Changes to a nanobody modelled against a Bacillaceae glutaredoxin family protein

The starting design was a nanobody (VHH) that lay across a loop, a pair of strands and two helices of its target, a glutaredoxin family protein from Bacillaceae.

Target sequence: MNKKKLVMYSKDQCHLCKKAKEAVQPLLEEFDLIFEEIDIYQDDELIERYSLMIPVVEYEGEMLLYGQVTKDSLRKRLLKQMPID

Starting nanobody: DVQLVESGGGLVQAGGSLRLSCAASGFTFSKYIMYWGRQAPGKGREWVSGISPGGDMIAYASSVKGRFTISRDNAKNTLYLQMNNLKPEDTALYYCVKLEIEEDEDTGILEQYYYWGQGTQVTVSS

Here is the predicted structure of the unmutated complex.
Amino acid sequence: MNKKKLVMYSKDQCHLCKKAKEAVQPLLEEFDLIFEEIDIYQDDELIERYSLMIPVVEYEGEMLLYGQVTKDSLRKRLLKQMPID
Amino acid sequence: DVQLVESGGGLVQAGGSLRLSCAASGFTFSKYIMYWGRQAPGKGREWVSGISPGGDMIAYASSVKGRFTISRDNAKNTLYLQMNNLKPEDTALYYCVKLEIEEDEDTGILEQYYYWGQGTQVTVSS
Repeated sequence: MNKKKLVMYSKDQCHLCKKAKEAVQPLLEEFDLIFEEIDIYQDDELIERYSLMIPVVEYEGEMLLYGQVTKDSLRKRLLKQMPID
Repeated sequence: DVQLVESGGGLVQAGGSLRLSCAASGFTFSKYIMYWGRQAPGKGREWVSGISPGGDMIAYASSVKGRFTISRDNAKNTLYLQMNNLKPEDTALYYCVKLEIEEDEDTGILEQYYYWGQGTQVTVSS
């Protein structure tokens, strides 16, 4: 029973990143997800890839949203990733 | 058609300065993240700096931070790179780069595509 992972690339003192974290919280229980936040300033490659797009939200390694992340927009994207009943 | 035309390169002595320009056309320039990249002889392409659509977010590679300044003029569809205190290791072909992000409608996954210009040569002599 391996939970799927939601990863957010972010940095400290980032207003949009704070908003995105708030949007993510209720969805973790709703979709039974593990959450990992990664500070992009730990690695030049992460800065190159993500610095102008943060926050970036990936599901199982695939980008779902970036920049302006709301609960409703993220739920819509996550539903596309889920098995259909 | 997307067109990115770099200019302003040349030969300069170490410690000198150059200002690069990139004229953009074929897309709404003000809506896109833009980058400068470079490729030194015999090396792979390297990211140099990037700037958000509105110009309010800027990032630099650690090797150029404090020496290079990226800017954009959205009214003129032009991207700039001011390069100060140039070093021989800055010798490269410098490229203007556009980031395009597209949603796959079926999967909802976002994919990144990079469009590169033809480049302008910067050569720094010791």

Numbering is sequential along each chain, not by antibody convention. The nanobody's Ile33 and Tyr35 in CDR1 and Met57 in CDR2 gathered around Leu52 in the target's loop, while framework Trp47 rested on the target's helical Ile47 and Glu48. In CDR3, Ile101 met the target's Met53 and Tyr66, Leu110 lay along its Met63–Tyr66 strand, and Glu103 formed salt bridges to its Arg77 and Lys80.

The structures and binding effects described here are plausible, but all were computed and none measured. Changes are always in the nanobody, and each design was compared with the template, the best design up to that point.

1. M57Y/T107E ranked far lower than the starting design. Met57 had rested against the target's Leu52, and Thr107 had made a backbone hydrogen bond to the target's Gln81. The variant could not be placed reliably, so its contacts explain nothing and neither change can be singled out.

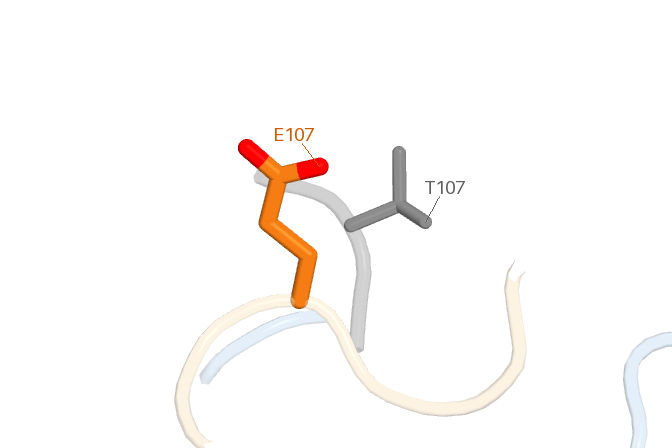
T107E, with no target residue near enough to draw; close-ups show the old side chain in gray, the new in orange and target residues in blue. Throughout, dashed lines are the polar contacts of just the one model drawn; the text goes by what most predictions agree on, which may be fewer bonds.

2. With Y32H/Y35H, predicted affinity was higher, and this became the template. Position 32 in CDR1 had no lasting target contact as either residue. The smaller His35 only grazed the target's Glu48 and Leu52, whereas tyrosine had packed against Leu52. The contacts do not account for the gain.

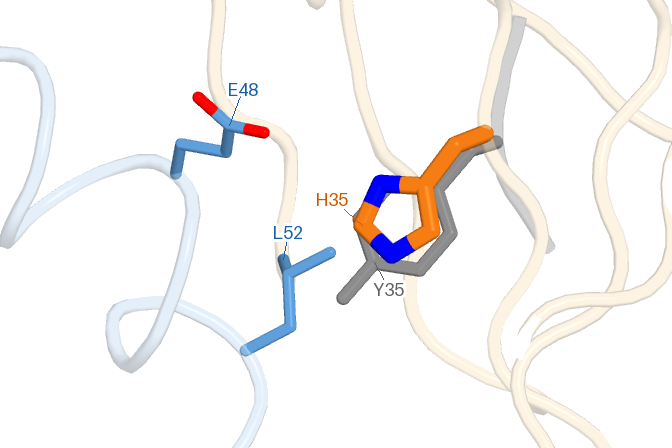
Y35H beside the target's Glu48 and Leu52.

3. H35Y left the ranking about level, and the template kept His35. Tyrosine recovered its packing against the target's Leu52 to no evident benefit. Either ring therefore seemed acceptable here, which suggests that His32 contributed to the earlier gain, perhaps indirectly through the shape of CDR1.

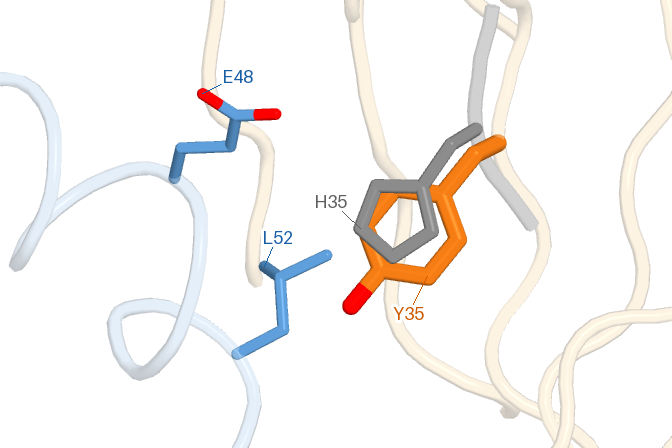
H35Y beside the target's Glu48 and Leu52.

4. L99T/T107Y was predicted to bind much more weakly. In CDR3, Leu99 had brushed the target's Met53 and Thr107 had hydrogen-bonded to its Gln81. No dependable model of the complex emerged. Either a more polar residue at 99 or a bulky ring at 107 might have unsettled the loop.

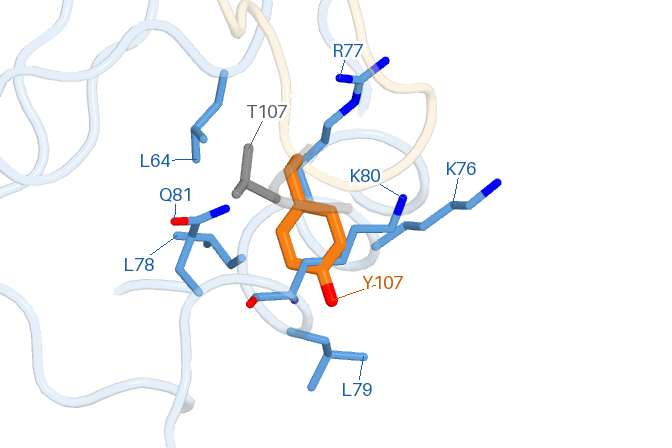
T107Y laid onto the earlier design's pose, near the target's Leu64 and Lys76 through Gln81.

5. For A59L/I109K, predicted affinity was far lower. Ala59 in CDR2 had lightly touched the target's Ile47, Ser51 and Leu52, and Ile109 in CDR3 had leaned on its Glu62. A lysine near that glutamate might look attractive, but the variant's position was too uncertain to show whether they paired.

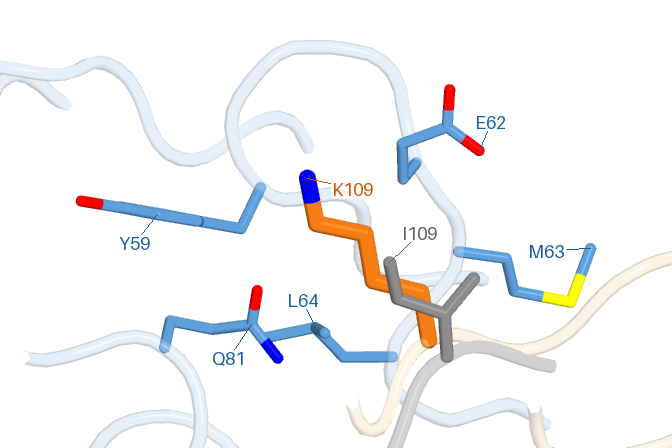
I109K near the target's Tyr59, Glu62, Met63, Leu64 and Gln81.

6. S52N made no appreciable difference to predicted affinity and was not retained. Serine and asparagine at this CDR2 position both just skimmed the target's Leu52, whose hydrocarbon side chain offers an amide no hydrogen-bonding partner.

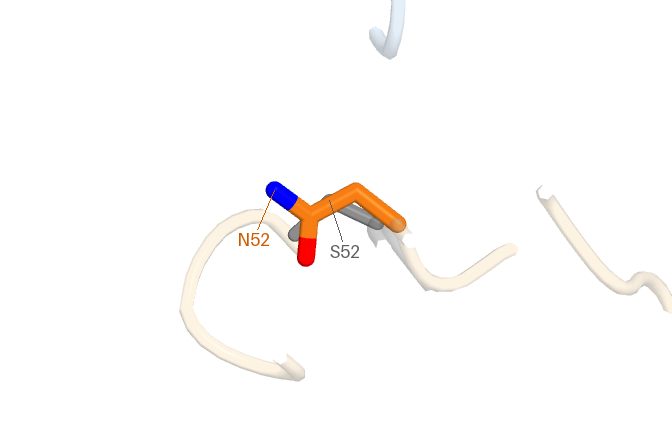
S52N, with no target residue close enough to draw.

7. Q112L improved the modelled interface and became the template. Gln112 in CDR3 had lain against the target's Met53 and Met63; leucine kept both and added Arg49. A nonpolar side chain probably suited the methionines and the arginine's hydrocarbon stem. An unfavorable approach between the nanobody's Glu111 and the target's Glu62 also disappeared.

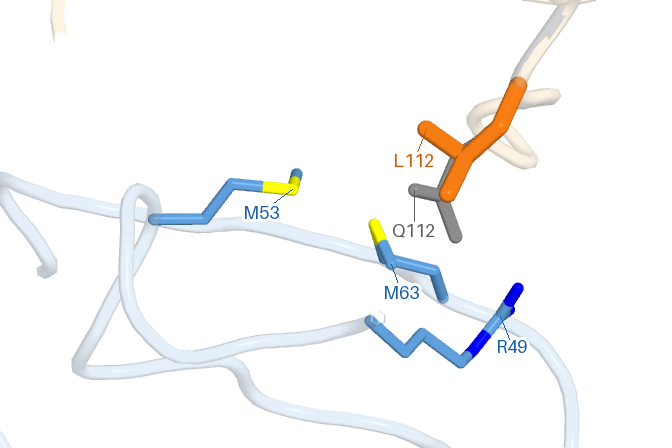
Q112L among the target's Arg49, Met53 and Met63.

8. G108L/L112R ranked higher and was carried forward as the template. Leu108 preserved glycine's backbone hydrogen bond to the target's Arg77 and added packing against Lys76, Arg77 and Lys80, probably using their long nonpolar stems. Arg112 kept leucine's partners and hydrogen-bonded to the backbone of the target's Arg49, despite the nearby like charge. The nanobody's Ile109 also reached Gln81, while its Glu103 lost the salt bridge to Lys80. Either change could have supplied the gain.

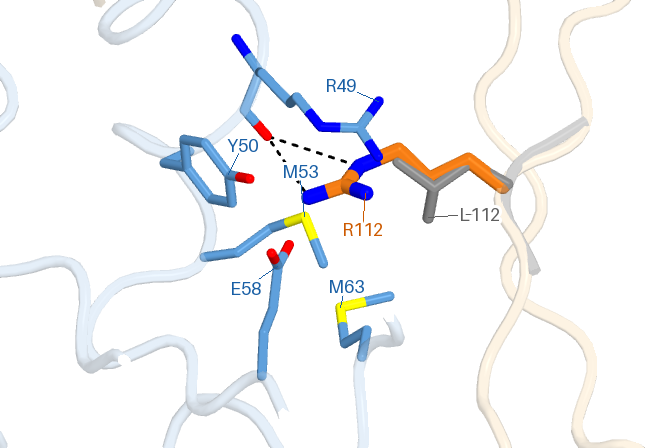
L112R with the target's Arg49, Tyr50, Met53, Glu58 and Met63.

9. The modelled interface deteriorated with A59Y/L108F. Tyr59 pressed against the target's Tyr41, Ile47, Ser51 and Leu52, a broader contact than alanine had made. Phe108 kept the same helix partners as leucine, but Ile109 lost the target's Gln81. One or both rings may have shifted the fit; extra contact alone did not help.

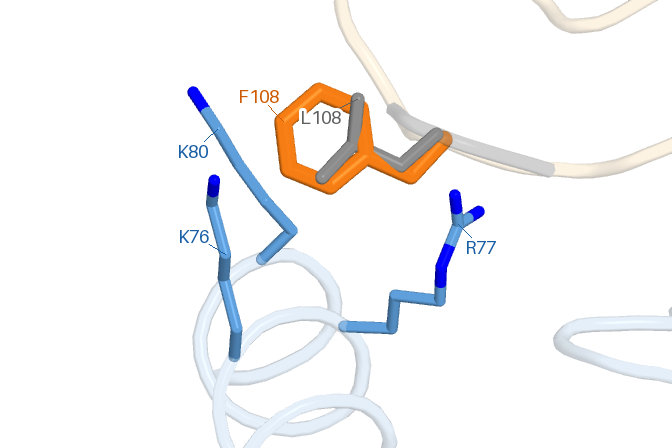
L108F against the target's Lys76, Arg77 and Lys80.

10. I101L/T107R ranked far lower. Leu101 did not hold isoleucine's contacts with the target's Met53 and Tyr66, and Arg107 only grazed Tyr66 and Arg77, without the Gln81 hydrogen bond. The nanobody's Glu103 lost its salt bridge to Arg77, and Leu108 lost both its hydrogen bond to that residue and its Lys76 contact. Asp106 gained a salt bridge to the target's Lys80, and Ile109 met Met63 and Tyr66. Together these shifts suggest that CDR3 had settled differently.

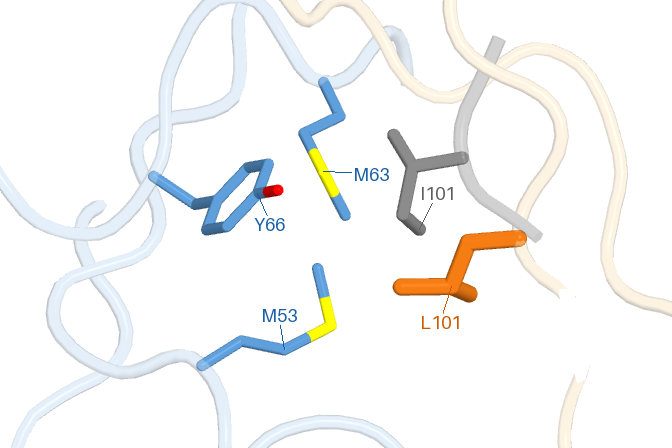
I101L near the target's Met53, Met63 and Tyr66.

11. Predicted affinity was lower for I109A/R112M. Alanine made only glancing contacts where Ile109 had packed against the target's Glu62 and Gln81. Met112 kept arginine's packing partners but not its hydrogen bond to the target's Arg49. The nanobody also lost Ser62's backbone hydrogen bond to Asp44 and Leu110's contact with Leu65. Reduced bulk at 109 and the missing bond at 112 are both possible causes.

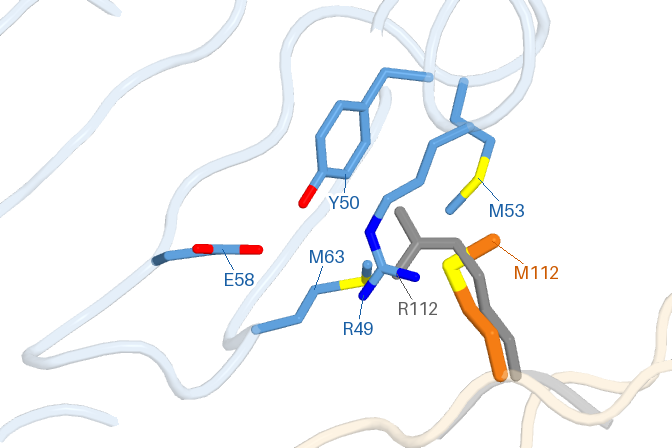
R112M with the target's Arg49, Tyr50, Met53, Glu58 and Met63.

12. G50E/I109R was predicted to bind more weakly. In CDR2, Gly50 had scarcely reached the target's Leu52; glutamate lay against Glu48 and Leu52 and hydrogen-bonded to Ser51. Arg109 kept isoleucine's partners and added a hydrogen bond to Gln81, while Leu110 lost the target's Leu65. The new bonds may not have repaid the cost of crowding charged groups into the interface, particularly an acid beside Glu48.

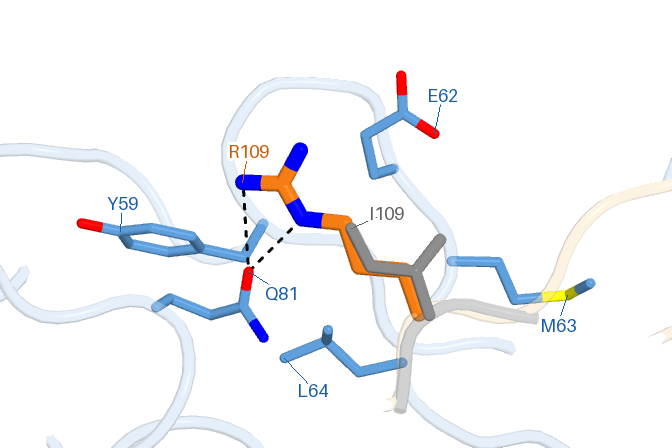
I109R near the target's Tyr59, Glu62, Met63, Leu64 and Gln81.

13. R112P ranked lower. Proline sustained none of arginine's contacts with the target's Arg49, Met53 and Met63, and Ile109 lost Gln81. Its short ring probably could not span the patch, and may also have constrained the CDR3 backbone.

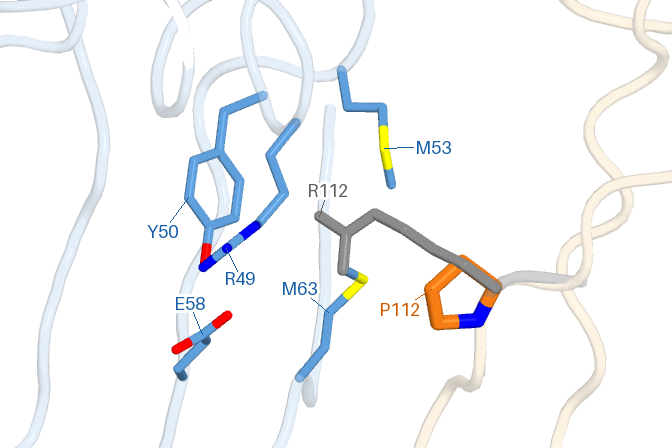
R112P near the target's Arg49, Tyr50, Met53, Glu58 and Met63.

14. With I101Y/T107L, predicted affinity was much lower. The template had Ile101 against the target's Met53 and Tyr66 and Thr107 bonded to its Gln81, but the variant found no convincing orientation. Every replacement of Thr107 so far had fared very poorly, though always alongside another change, so its importance remained an inference.

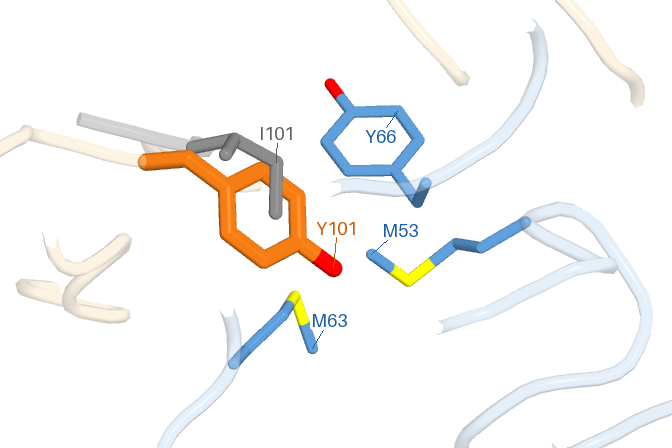
I101Y near the target's Met53, Met63 and Tyr66.

15. The modelled interface deteriorated sharply with A59L/R112P. Leu59 packed against the target's Ile47, Ser51 and Leu52, which alanine had only brushed, and Pro112 retained just Met63. The nanobody's Trp47 lost the target's Ile47, and Ser62 lost its backbone hydrogen bond to Asp44. Since R112P alone had cost less, Leu59 probably added to the loss, perhaps by displacing the neighboring framework contacts.

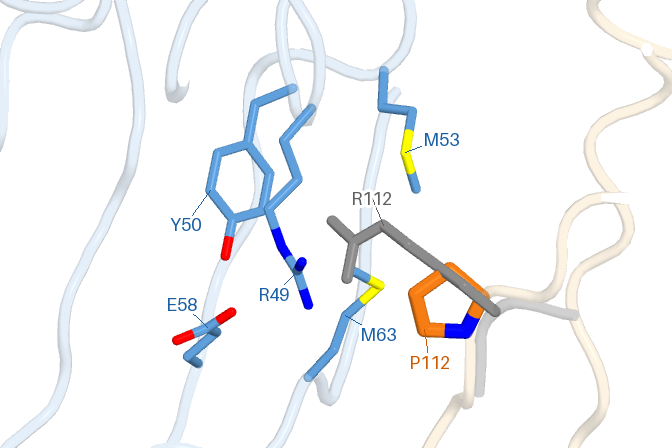
R112P, here paired with A59L, near the target's Arg49, Tyr50, Met53, Glu58 and Met63.

16. I51L/M57F lowered predicted affinity. Position 51 in CDR2 stayed at the fringe of the target's Leu52, while Phe57 only skimmed the leucine that methionine had packed against. A flexible chain may follow that surface better than a rigid ring, although the two changes were not separated.

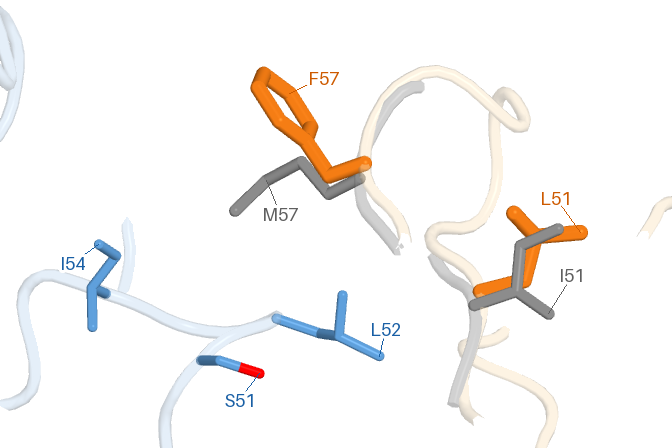
M57F and I51L near the target's Ser51, Leu52 and Ile54.

17. I51E ranked about the same as the template and was not adopted. Glutamate, like isoleucine, made only marginal contact with the target's Leu52. Tolerance of so different a residue suggests that position 51 contributed little, and that Phe57 was the likelier liability in design 16.

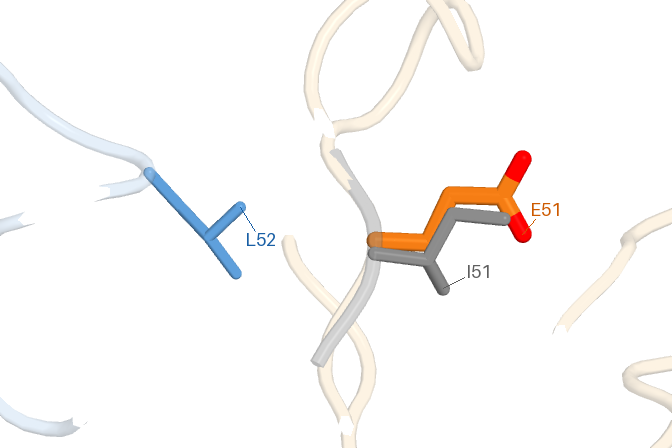
I51E near the target's Leu52.

The best design overall was design 8, which carried Y32H/Y35H/G108L/Q112R relative to the start. It ranked far higher than the starting design, and its interface was modelled with confidence.

Final nanobody: DVQLVESGGGLVQAGGSLRLSCAASGFTFSKHIMHWGRQAPGKGREWVSGISPGGDMIAYASSVKGRFTISRDNAKNTLYLQMNNLKPEDTALYYCVKLEIEEDEDTLILERYYYWGQGTQVTVSS

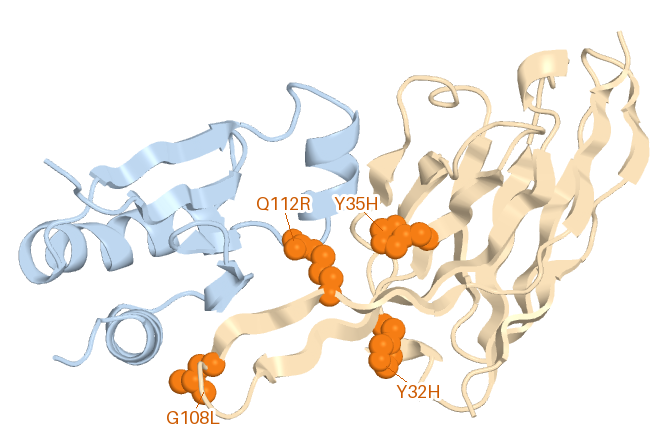
The whole final complex, with the target in pale blue, the nanobody in pale orange and side chains that differ from the start as orange spheres.

Against this target, the predictions favor a CDR3 that combines nonpolar packing with backbone hydrogen bonds. Leu110 pairs with the backbone of the target's Met63 and covers the strand through Tyr66, while Ile101 covers Met53 and Tyr66. Position 112 appears to need reach and a nonpolar stretch for the target's Arg49, Met53 and Met63, which leucine and arginine both supplied. Along the target's basic helix, the favored arrangement has Leu108 against Lys76, Arg77 and Lys80, an acid at 103 for Arg77, and Thr107 and Ile109 at Gln81. On the other side, the nanobody's Ile33 and Met57 hold the target's Leu52, and its Trp47 and Ser62 meet the helix bearing Asp44, Ile47 and Glu48. His32 is worth keeping despite its lack of steady contact, and positions 35, 51 and 52 tolerated the single changes tried.

The predictions argue most directly against proline at 112. With less certainty, because the changes came in pairs, they also disfavor enlarging Ala59, replacing Ile101, Thr107 or Ile109, and placing an acid at 50 or aromatic rings at 57 and 108.